The target is a putative restriction endonuclease domain-containing protein from Actinomycetota.

Target sequence: MTINLELPVSLPMTAEDYQRLSIPDGVRIELWNGSLDMSAAAQMYWHSHAAHRILALFLADGRAASCETGVVLASRTVRSPDVSRFRPEFRPDPRNSQFPAAGVDLVVEVVSPESTERDRAVKPVEYAAAGIPEFWLVEEDEEDSDDAVINMFRLTMSPTGKTYTLFRQVNLTVLEDAEDE
Starting binder, a 75-residue minibinder: MSELEKLFFSSHVIIDLSPGDEETGRAKVSVELSDSIARRLFELVEKNDDDDDDVLDDFRDRVRDRVLRILSGVL

A model of the two together, with the target as the first chain:
């Protein structure tokens, strides 16, 4: 269903404009090719908990990482991955809310009920085009609600361009157990 | 109409700003509704006796208000 409205705004939005938005509580807004992509921000406990467990793994490994910070993929595209891990040589300014894709070496998306199959296919293409080396798609473990399945993809250069190739599938609890050793 | 505001905040909304219409300042707003939310909107339209257009007009007005608030720092 499409509703057409006349508003006093006519410019394609940039990543700089995006920083000046007044984002209401309870929504997520991303910048997609100059347009705003808005959805409900409410997350089930398992989604938020899985994202925070993954963040904890990165922090315990001495890496800079954050949840839901903006990643500038192009001049008019800003996505907010559930977790982002920064390259070791990149020092995120604590006062910035968005960062260049070149400073990010891993993005993590946790599957949610609001995720569509198309959105899960579209975002990996955008991340790959921006040159982010690694992408994780995290799914609930249907047999153990305290666990999650992590599908790990690595950027592959082919004659047709940059794509992600699955290279590992592992449960979150396995990664957490290895950290204790 | 609190139900209409709940529909907006639970919807997937694309705010498509037209770059070529600087004189009128137009923005295109696309609202994608899940099947359950679309059914709830149709139920509200049907239960509003003779004024189906009033429910839809109120929804459009609320969407416009929320979009303008989001854009307030850019305007």
């Amino acid at each position: 269903m499409t509703i057409n409205l006349e508003l006093p705004v006519s410019l394609p939005m940039t990543a700089e404009d995006y920083q000046r938005l007044s984002i209401p509580d309870g929504v997520r807004i991303e910048l997609w090719n100059g347009s705003l992509d808005m959805s409900a921000a409410a997350q089930m406990y398992w989604h938020s908990h899985a994202a925070h467990r993954i963040l904890a793994l990165f922090l315990a490994d001495g890496r800079a990482a954050s949840c839901e910070t903006g990643v500038v993929l192009a001049s008019r595209t800003v996505r907010s991955p559930d977790v982002s891990r920064f390259r070791p040589e990149f020092r995120p300014d604590p006062r910035n809310s968005q960062f260049p894709a070149a400073g990010v070496d891993l993005v993590v998306e946790v599957v949610s009920p609001e995720s569509t199959e198309r959105d899960r296919a579209v975002k990996p293409v955008e991340y790959a085009a921006a040159g982010i080396p690694e992408f994780w798609l995290v799914e609930e473990d249907e047999e153990d609600s305290d666990d999650a399945v992590i599908n790990m993809f690595r950027l592959t250069m082919s004659p047709t361009g940059k794509t992600y190739t699955l290279f590992r599938q592992v449960n979150l609890t396995v990664l957490e157990d290895a950290e204790d050793e | 109409m609190s139900e209409l505001e709940k529909l907006f905040f639970s919807s997937h909304v694309i705010i498509d700003l037209s770059p070529g219409d600087e004189e009128t300042g137009r923005a295109k707003v696309s609202v994608e509704l899940s099947d359950s939310i679309a059914r709830r909107l149709f139920e509200l339209v049907e239960k509003n006796d003779d004024d189906d257009d009033d429910v839809l007009d109120d929804f459009r007005d609320r969407v416009r208000d929320r979009v303008l608030r989001i854009l307030s720092g850019v305007l």

Every structure and every verdict on binding here comes from a computed interface score, not from a laboratory measurement.

Quick question: does I14R/L17V/G25K make the binder bind the target better? In the starting design, which is the first baseline, the binder's Ile14 and Leu17 sit on its first strand, against the target's Asp37 and Met13. The binder's Gly25, in a loop, shares a backbone-backbone hydrogen bond with the target's Val9. No, it is predicted to bind worse, so the baseline stays. Arg14 does form a salt bridge with Asp37 and reaches Trp32, and Val17 now leans on Val9. But Lys25 loses the backbone bond, and the binder's His12 loses its hydrogen bond to Asp37. Perhaps the new charge pair doesn't repay those losses.

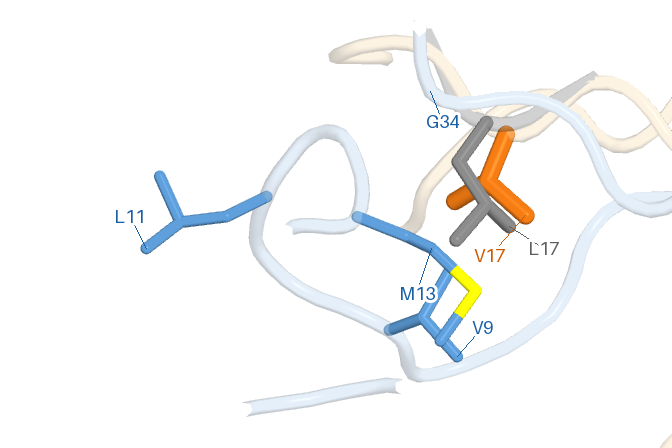
L17V beside the target's Val9, Leu11, Met13 and Gly34, with the old side chain in gray, the new one in orange and target residues in blue. Dashes in these pictures mark polar contacts in a single prediction; the text follows the consensus of the predictions, so the two can differ.

Does the R26Q/L56A/F59V variant outperform the baseline at binding? The binder's Arg26, in a loop, makes a salt bridge with the target's Glu6. On the third helix, Leu56 grazes Met1 and Phe59 packs against Ile3. No, the two are predicted to perform about alike, and the baseline stays. Gln26 still rests on Glu6 and Leu7 but has no charge to pair, Ala56 loses touch with the target, and Val59 only brushes Ile3. Meanwhile the binder's Leu17 and Ala27 both settle on Leu11. Those gains may offset the losses.

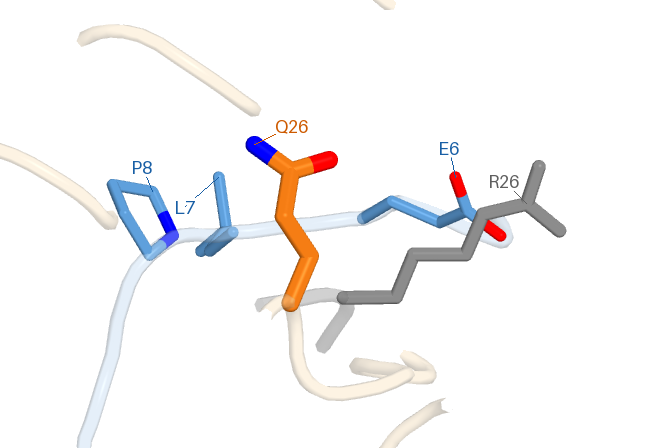
R26Q near the target's Glu6, Leu7 and Pro8, with the old binder laid onto the new pose.

Is H12I/R60W/I70Q expected to increase the binder's affinity for the target? The binder's His12 hydrogen-bonds to the target's Asp37, Arg60 lies along Ile3 and Leu5, and Ile70 nestles against Pro24 and Ile29 while its backbone bonds to that of Ser22. No; a large decrease is expected, and the baseline stays. The model can't place this variant reliably, so there are no new contacts to read. One possible factor is polar Gln70 facing a largely nonpolar patch, but this round can't separate the three substitutions.

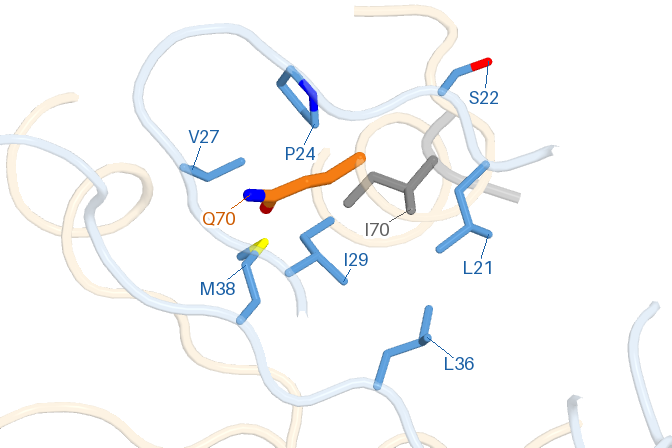
I70Q near the target's Leu21, Ser22, Pro24, Val27, Ile29, Leu36 and Met38, with the variant laid onto the earlier design's pose.

Now try D16H/L17V/S30T: does it make the binder bind the target better? On the binder's first strand, Asp16 hydrogen-bonds to the target's Ser35 and Leu17 packs on Met13. On its second strand, Ser30 lightly touches Met1, Thr2 and Ile3. Yes, predicted binding goes up, and this variant becomes the baseline. His16 hydrogen-bonds to Asp37, Val17 pairs backbone to backbone with Leu36, and Thr30 hydrogen-bonds to Asn4. Further backbone pairings appear at the binder's Ile15, Gly25 and Ala27, although Phe8 and Phe9 let go of the target. Replacing an acid close to the target's acidic Asp37 probably helps.

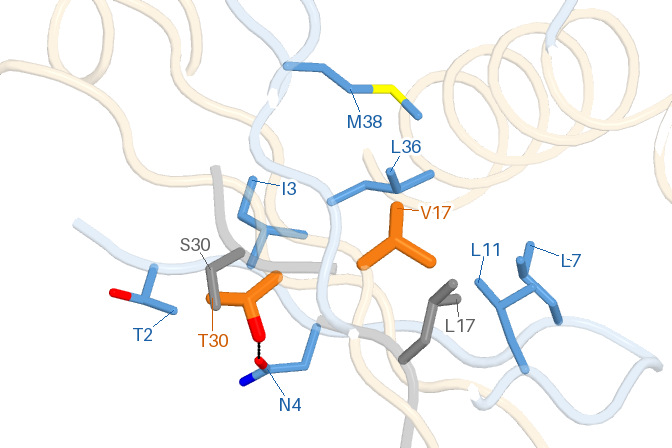
L17V and S30T near the target's Thr2, Ile3, Asn4, Leu7, Leu11, Leu36 and Met38, with the old binder laid onto the new pose.

Does the I15F/H16L/P19L variant outperform the baseline at binding? The binder's Ile15 pairs by backbone with the target's Met38, His16 hydrogen-bonds to Asp37, and Pro19, in a loop, packs on Leu11. No, it is predicted to underperform by a wide margin, and the baseline stays. Again the model finds no dependable placement. Leu16 has no polar side-chain group to offer Asp37, which may be part of the trouble.

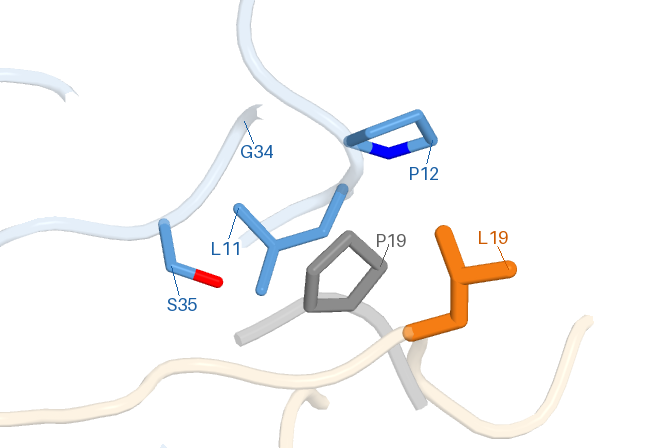
P19L near the target's Leu11, Pro12, Gly34 and Ser35.

Is A27E/A38S/V63A expected to increase the affinity? The binder's Ala27, on the second strand, pairs by backbone with the target's Leu7 and Val9 and packs on Leu7 and Leu11. Ala38 sits on Met1, and Val63 on Leu5. No; a large decrease is expected, and the baseline stays. Glu27 keeps the Leu7 pairing but loses the one to Val9, while Ser38 and Ala63 merely graze their old partners. The first strand suffers too: His16 drops Asp37, and the backbone bonds of Ile15 and Val17 vanish. A charged side chain among nonpolar target residues is a likely contributor.

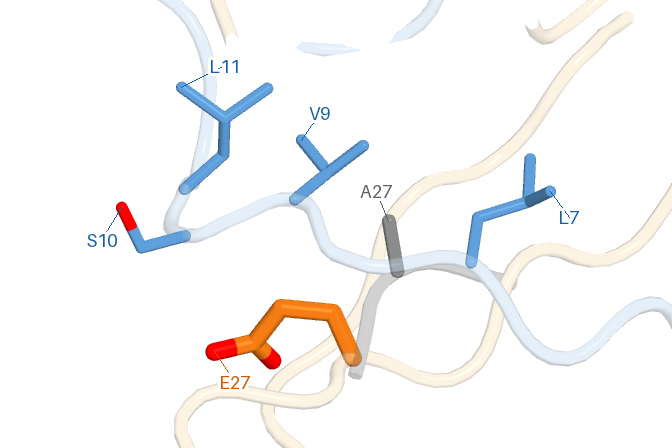
A27E near the target's Leu7, Val9, Ser10 and Leu11.

Quick question: does V29I/E32P/R60V give better binding? The binder's Val29 pairs by backbone with the target's Leu5 and packs on Leu5 and Leu7. Glu32 brushes Met1. Arg60 lies on Ile3 and Leu5, and its side chain hydrogen-bonds to the backbone of Asn4. No, it is predicted to bind worse, and the baseline stays. Ile29 pairs with Ile3 instead, Pro32 touches nothing steadily, and Val60 keeps only Ile3. The backbone bonds of the binder's Gly25 and Ala27 are lost. Val60 cannot replace arginine's side-chain hydrogen bond, which may explain part of the drop.

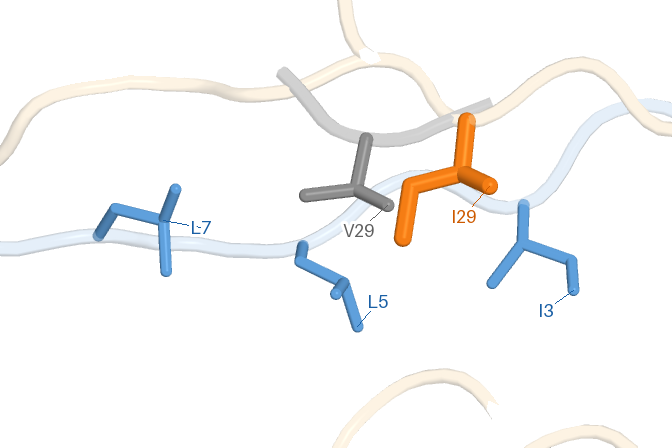
V29I near the target's Ile3, Leu5 and Leu7.

Does the H16Q/R66Q/S72M variant outperform the baseline? The binder's His16 hydrogen-bonds to the target's Asp37 and its Ser72 to Ser22, while Arg66 only skims Val27. No, it is predicted to underperform badly, and the baseline stays. No trustworthy pose emerges, so the contacts can't settle the matter. Methionine is a poor hydrogen-bonding substitute for serine, so losing the link to Ser22 may matter.

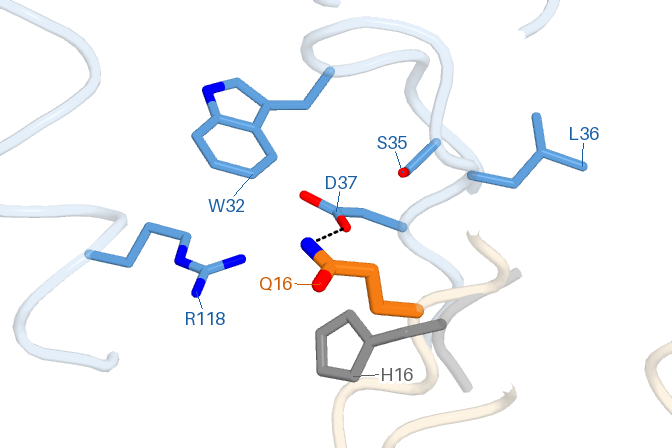
H16Q near the target's Trp32, Ser35, Leu36, Asp37 and Arg118.

Is S11P/V67L/L71F expected to increase the affinity of the binder for the target? The binder's Ser11, in a loop, grazes the target's Ala40, Ala42 and Glu114. On the third helix, Val67 packs on Leu7 and Met38, and Leu71 on Leu11. Yes, an increase is expected, and this variant becomes the baseline. Phe71 now spans Leu7, Val9, Met13, Leu21 and Leu36. Leu67 keeps the partners of Val67, and Pro11 still only skims the surface. A few contacts elsewhere fade, including Ile70 on Ile29. The larger aromatic side chain probably covers more of this nonpolar surface, though the three substitutions were not tested apart.

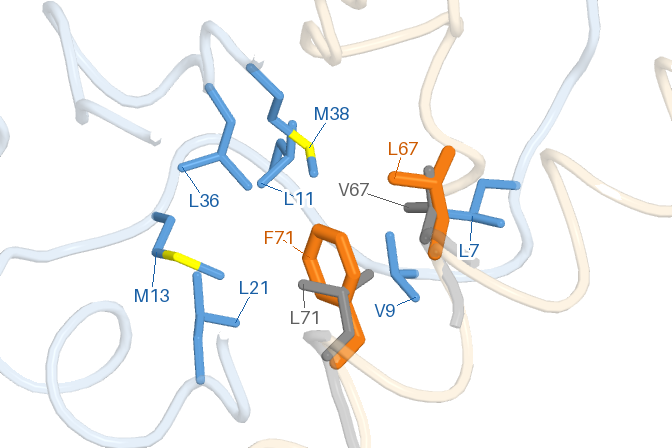
L71F and V67L near the target's Leu7, Val9, Leu11, Met13, Leu21, Leu36 and Met38.

Does S10A/K28S/E32D make the binder bind the target better? All three binder residues touch the target only lightly: Ser10 at Ala40, Lys28 at Leu5, and Glu32 at Met1 and Thr2. No, it is predicted to bind far worse, and the baseline stays. The model loses confidence in the pose altogether. Such slight contacts don't explain so large a drop.

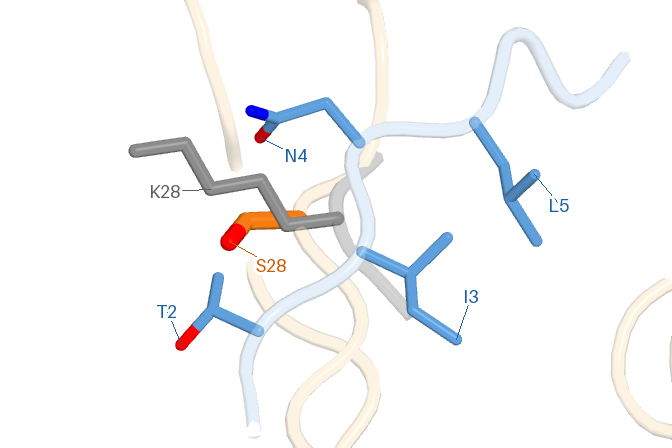
K28S near the target's Thr2, Ile3, Asn4 and Leu5.

Does the S18A/G25K/R26I variant outperform the baseline at binding? The binder's Ser18 skims the target's Leu11 and Ser35, and Gly25 skims Val9. Arg26 packs on Glu6 and Pro8 and holds a salt bridge with Glu6. No, it is predicted to underperform heavily, and the baseline stays. Ile26 still lies against Glu6 but cannot pair with its charge, Lys25 grazes Leu5, Glu6 and Leu7, and Ala18 changes little. Thr30 also loses its hydrogen bond to Asn4. The missing salt bridge may contribute, yet R26Q lost it earlier, on another baseline, with little overall change.

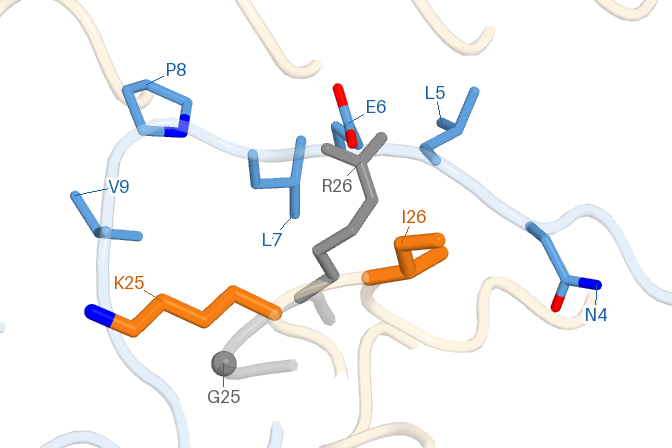
R26I and G25K near the target's Asn4, Leu5, Glu6, Leu7, Pro8 and Val9.

Is H12L/I15V/P19A expected to increase the affinity? In this baseline the binder's His12 has no steady contact, Ile15 pairs with and packs on the target's Met38, and Pro19 packs on Leu11 and Pro12. No; a large decrease is expected, and the baseline stays. Val15 keeps both kinds of contact with Met38, Ala19 retains only Leu11, and Leu12 gains nothing. Elsewhere, Arg26 gives up its salt bridge with Glu6. The smaller side chains may cover less nonpolar surface, but that seems a modest cause for a large effect.

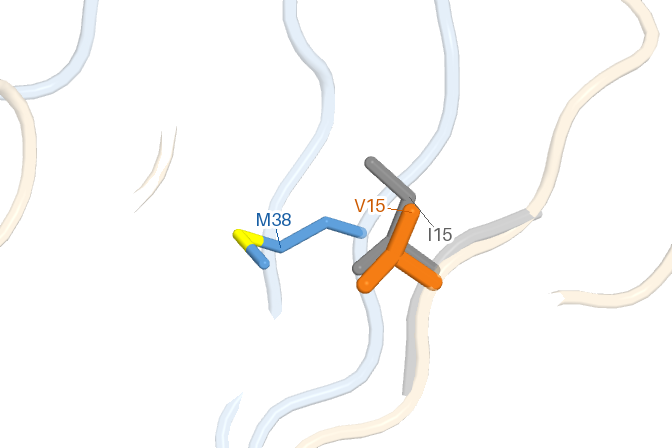
I15V near the target's Met38.

Next, does S18T/V63F/R64H improve binding? The binder's Ser18 skims the target's Leu11 and Ser35, Val63 packs on Leu5, and Arg64 packs on Leu5 while its side chain hydrogen-bonds to the backbone of Glu6. No, it is predicted to bind far worse, and the baseline stays. Thr18 does pack on Ser35, but Phe63 has no steady contact and His64 just grazes Leu5. Histidine is shorter than arginine and may not reach as well.

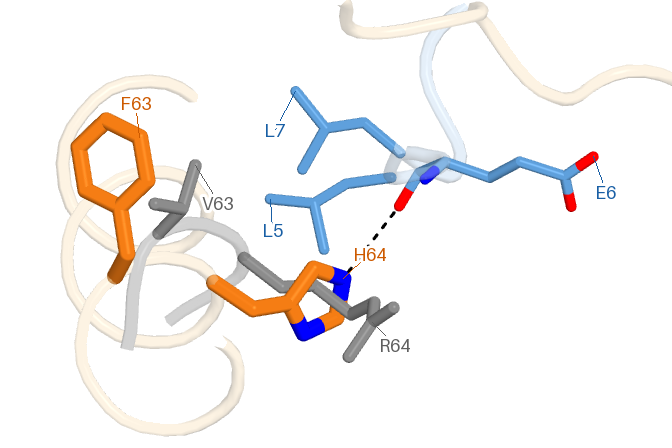
R64H and V63F near the target's Leu5, Glu6 and Leu7.

Does the F9Q/S18D/F42L variant outperform the baseline? The binder's Phe9 lightly touches the target's Asp25 and Ala40, Ser18 skims Leu11 and Ser35, and Phe42, on the second helix, packs on Met1. No, it is predicted to underperform by far, and the baseline stays. Asp18 gains a hydrogen bond to Ser35, but Leu42 loses Met1, Gln9 only grazes Ala40 and Ala42, and the whole pose shifts. Losing the large aromatic contact with Met1 may matter more than the polar gain.

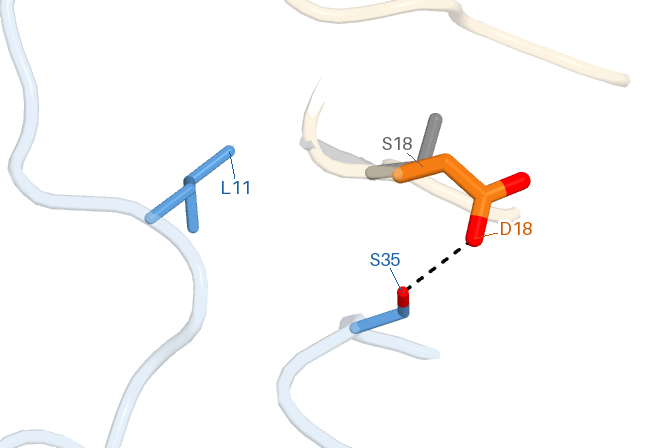
S18D near the target's Leu11 and Ser35.

Is I15A/R26K/E32D expected to increase the affinity of the binder for the target? The binder's Ile15 pairs with and packs on the target's Met38, Arg26 has its salt bridge with Glu6, and Glu32 skims Met1 and Thr2. No; a large decrease is expected, and the baseline stays. Ala15 keeps the backbone bond without the packing, and Lys26, though still positive, only grazes Glu6 and its neighbors. Asp32 gains a hydrogen bond to Thr2. Alanine is probably too small to cover Met38.

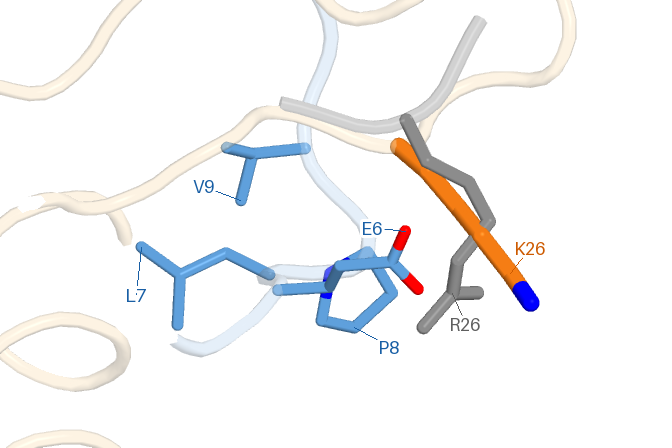
R26K near the target's Glu6, Leu7, Pro8 and Val9.

Quick question: does S10A/I14R/V45G make the binder bind the target better? The binder's Ser10 skims the target's Ala40, Ile14 skims Met38, and Val45, on the second helix, has no steady contact. Yes, predicted binding goes up, and this variant becomes the baseline. Arg14 lies lightly among Asp37, Met38, Ser39, Glu114, Thr116 and Asp119, while positions 10 and 45 change little at the interface. Phe9, His12 and Ile70 gain packing on Val27, Glu114 and Ile29. A positive charge near several target acids is a plausible help, although I14R also featured in the weaker first round.

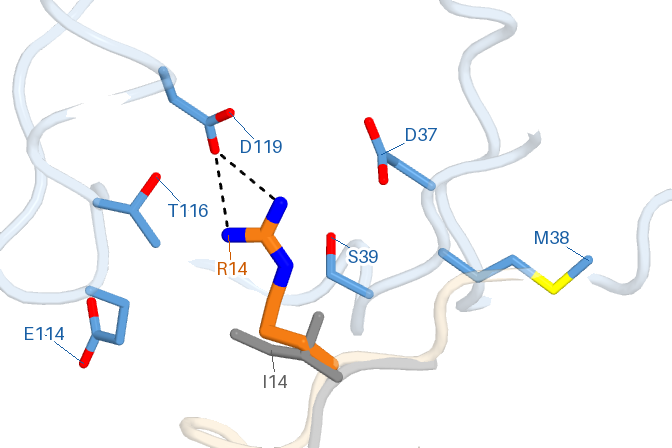
I14R near the target's Asp37, Met38, Ser39, Glu114, Thr116 and Asp119.

Does the G25F/F59W/R64K variant outperform the baseline at binding? The binder's Gly25 skims the target's Pro8, Val9 and Ser10, Phe59 packs on Ile3, and Arg64 packs on Leu5 and hydrogen-bonds to the backbone of Glu6. No, it is predicted to underperform, and the baseline stays. Phe25 gains a backbone bond with Val9, and Trp59 still packs on Ile3. Lys64 covers Leu5 and Leu7 but loses the hydrogen bond to Glu6, which may account for some of the decline.

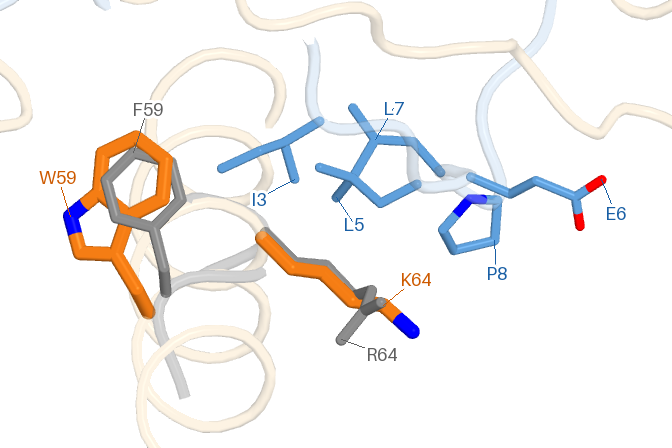
R64K and F59W near the target's Ile3, Leu5, Glu6, Leu7 and Pro8.

The best design overall is therefore the one carrying D16H/L17V/S30T, S11P/V67L/L71F and S10A/I14R/V45G. It is predicted to bind far better than the starting design.

Best design: MSELEKLFFAPHVRIHVSPGDEETGRAKVTVELSDSIARRLFELGEKNDDDDDDVLDDFRDRVRDRLLRIFSGVL

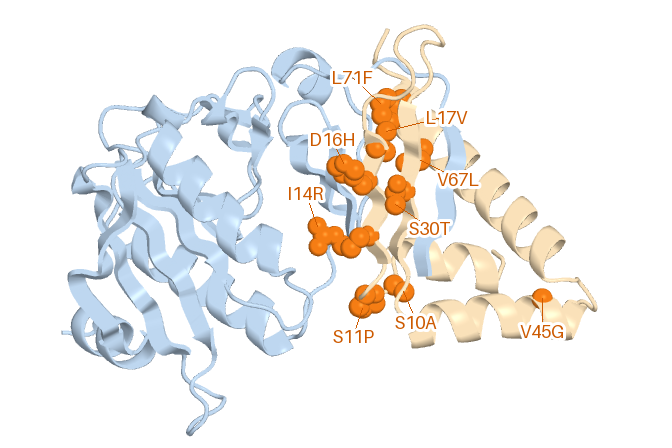
The whole complex, with the target in pale blue, the binder in pale orange and the side chains that differ from the start as orange spheres.

What does this target want from a binder? The predictions favor two binder strands that pair by backbone with the target: residues 15 and 17 with Met38 and Leu36, and residues 27 to 33 with the stretch from Met1 to Val9. Along them, they favor histidine at 16 facing Asp37, threonine at 30 near Asn4, and a nonpolar side chain at 15 large enough to cover Met38. Small, uncharged alanine suits position 27.

On the third helix, the modelled interface rests on nonpolar side chains at 63, 67 and 70, and a broad aromatic one at 71, over the target's leucines, valine and methionines. Arginines at 60 and 64 add hydrogen bonds to the target's backbone, and serine at 72 reaches Ser22. Phe42 covers Met1. Arginine at 26 pairs with Glu6, and arginine at 14 suits the nearby acids, though its effect seems to depend on its company.

The predictions advise against a charge at 27, cutting Ile15 down to alanine, and replacing glycine at 25, since every variant that did so fared worse. These remain cautious lessons: the substitutions always came in threes, so no single one can be given full credit or blame.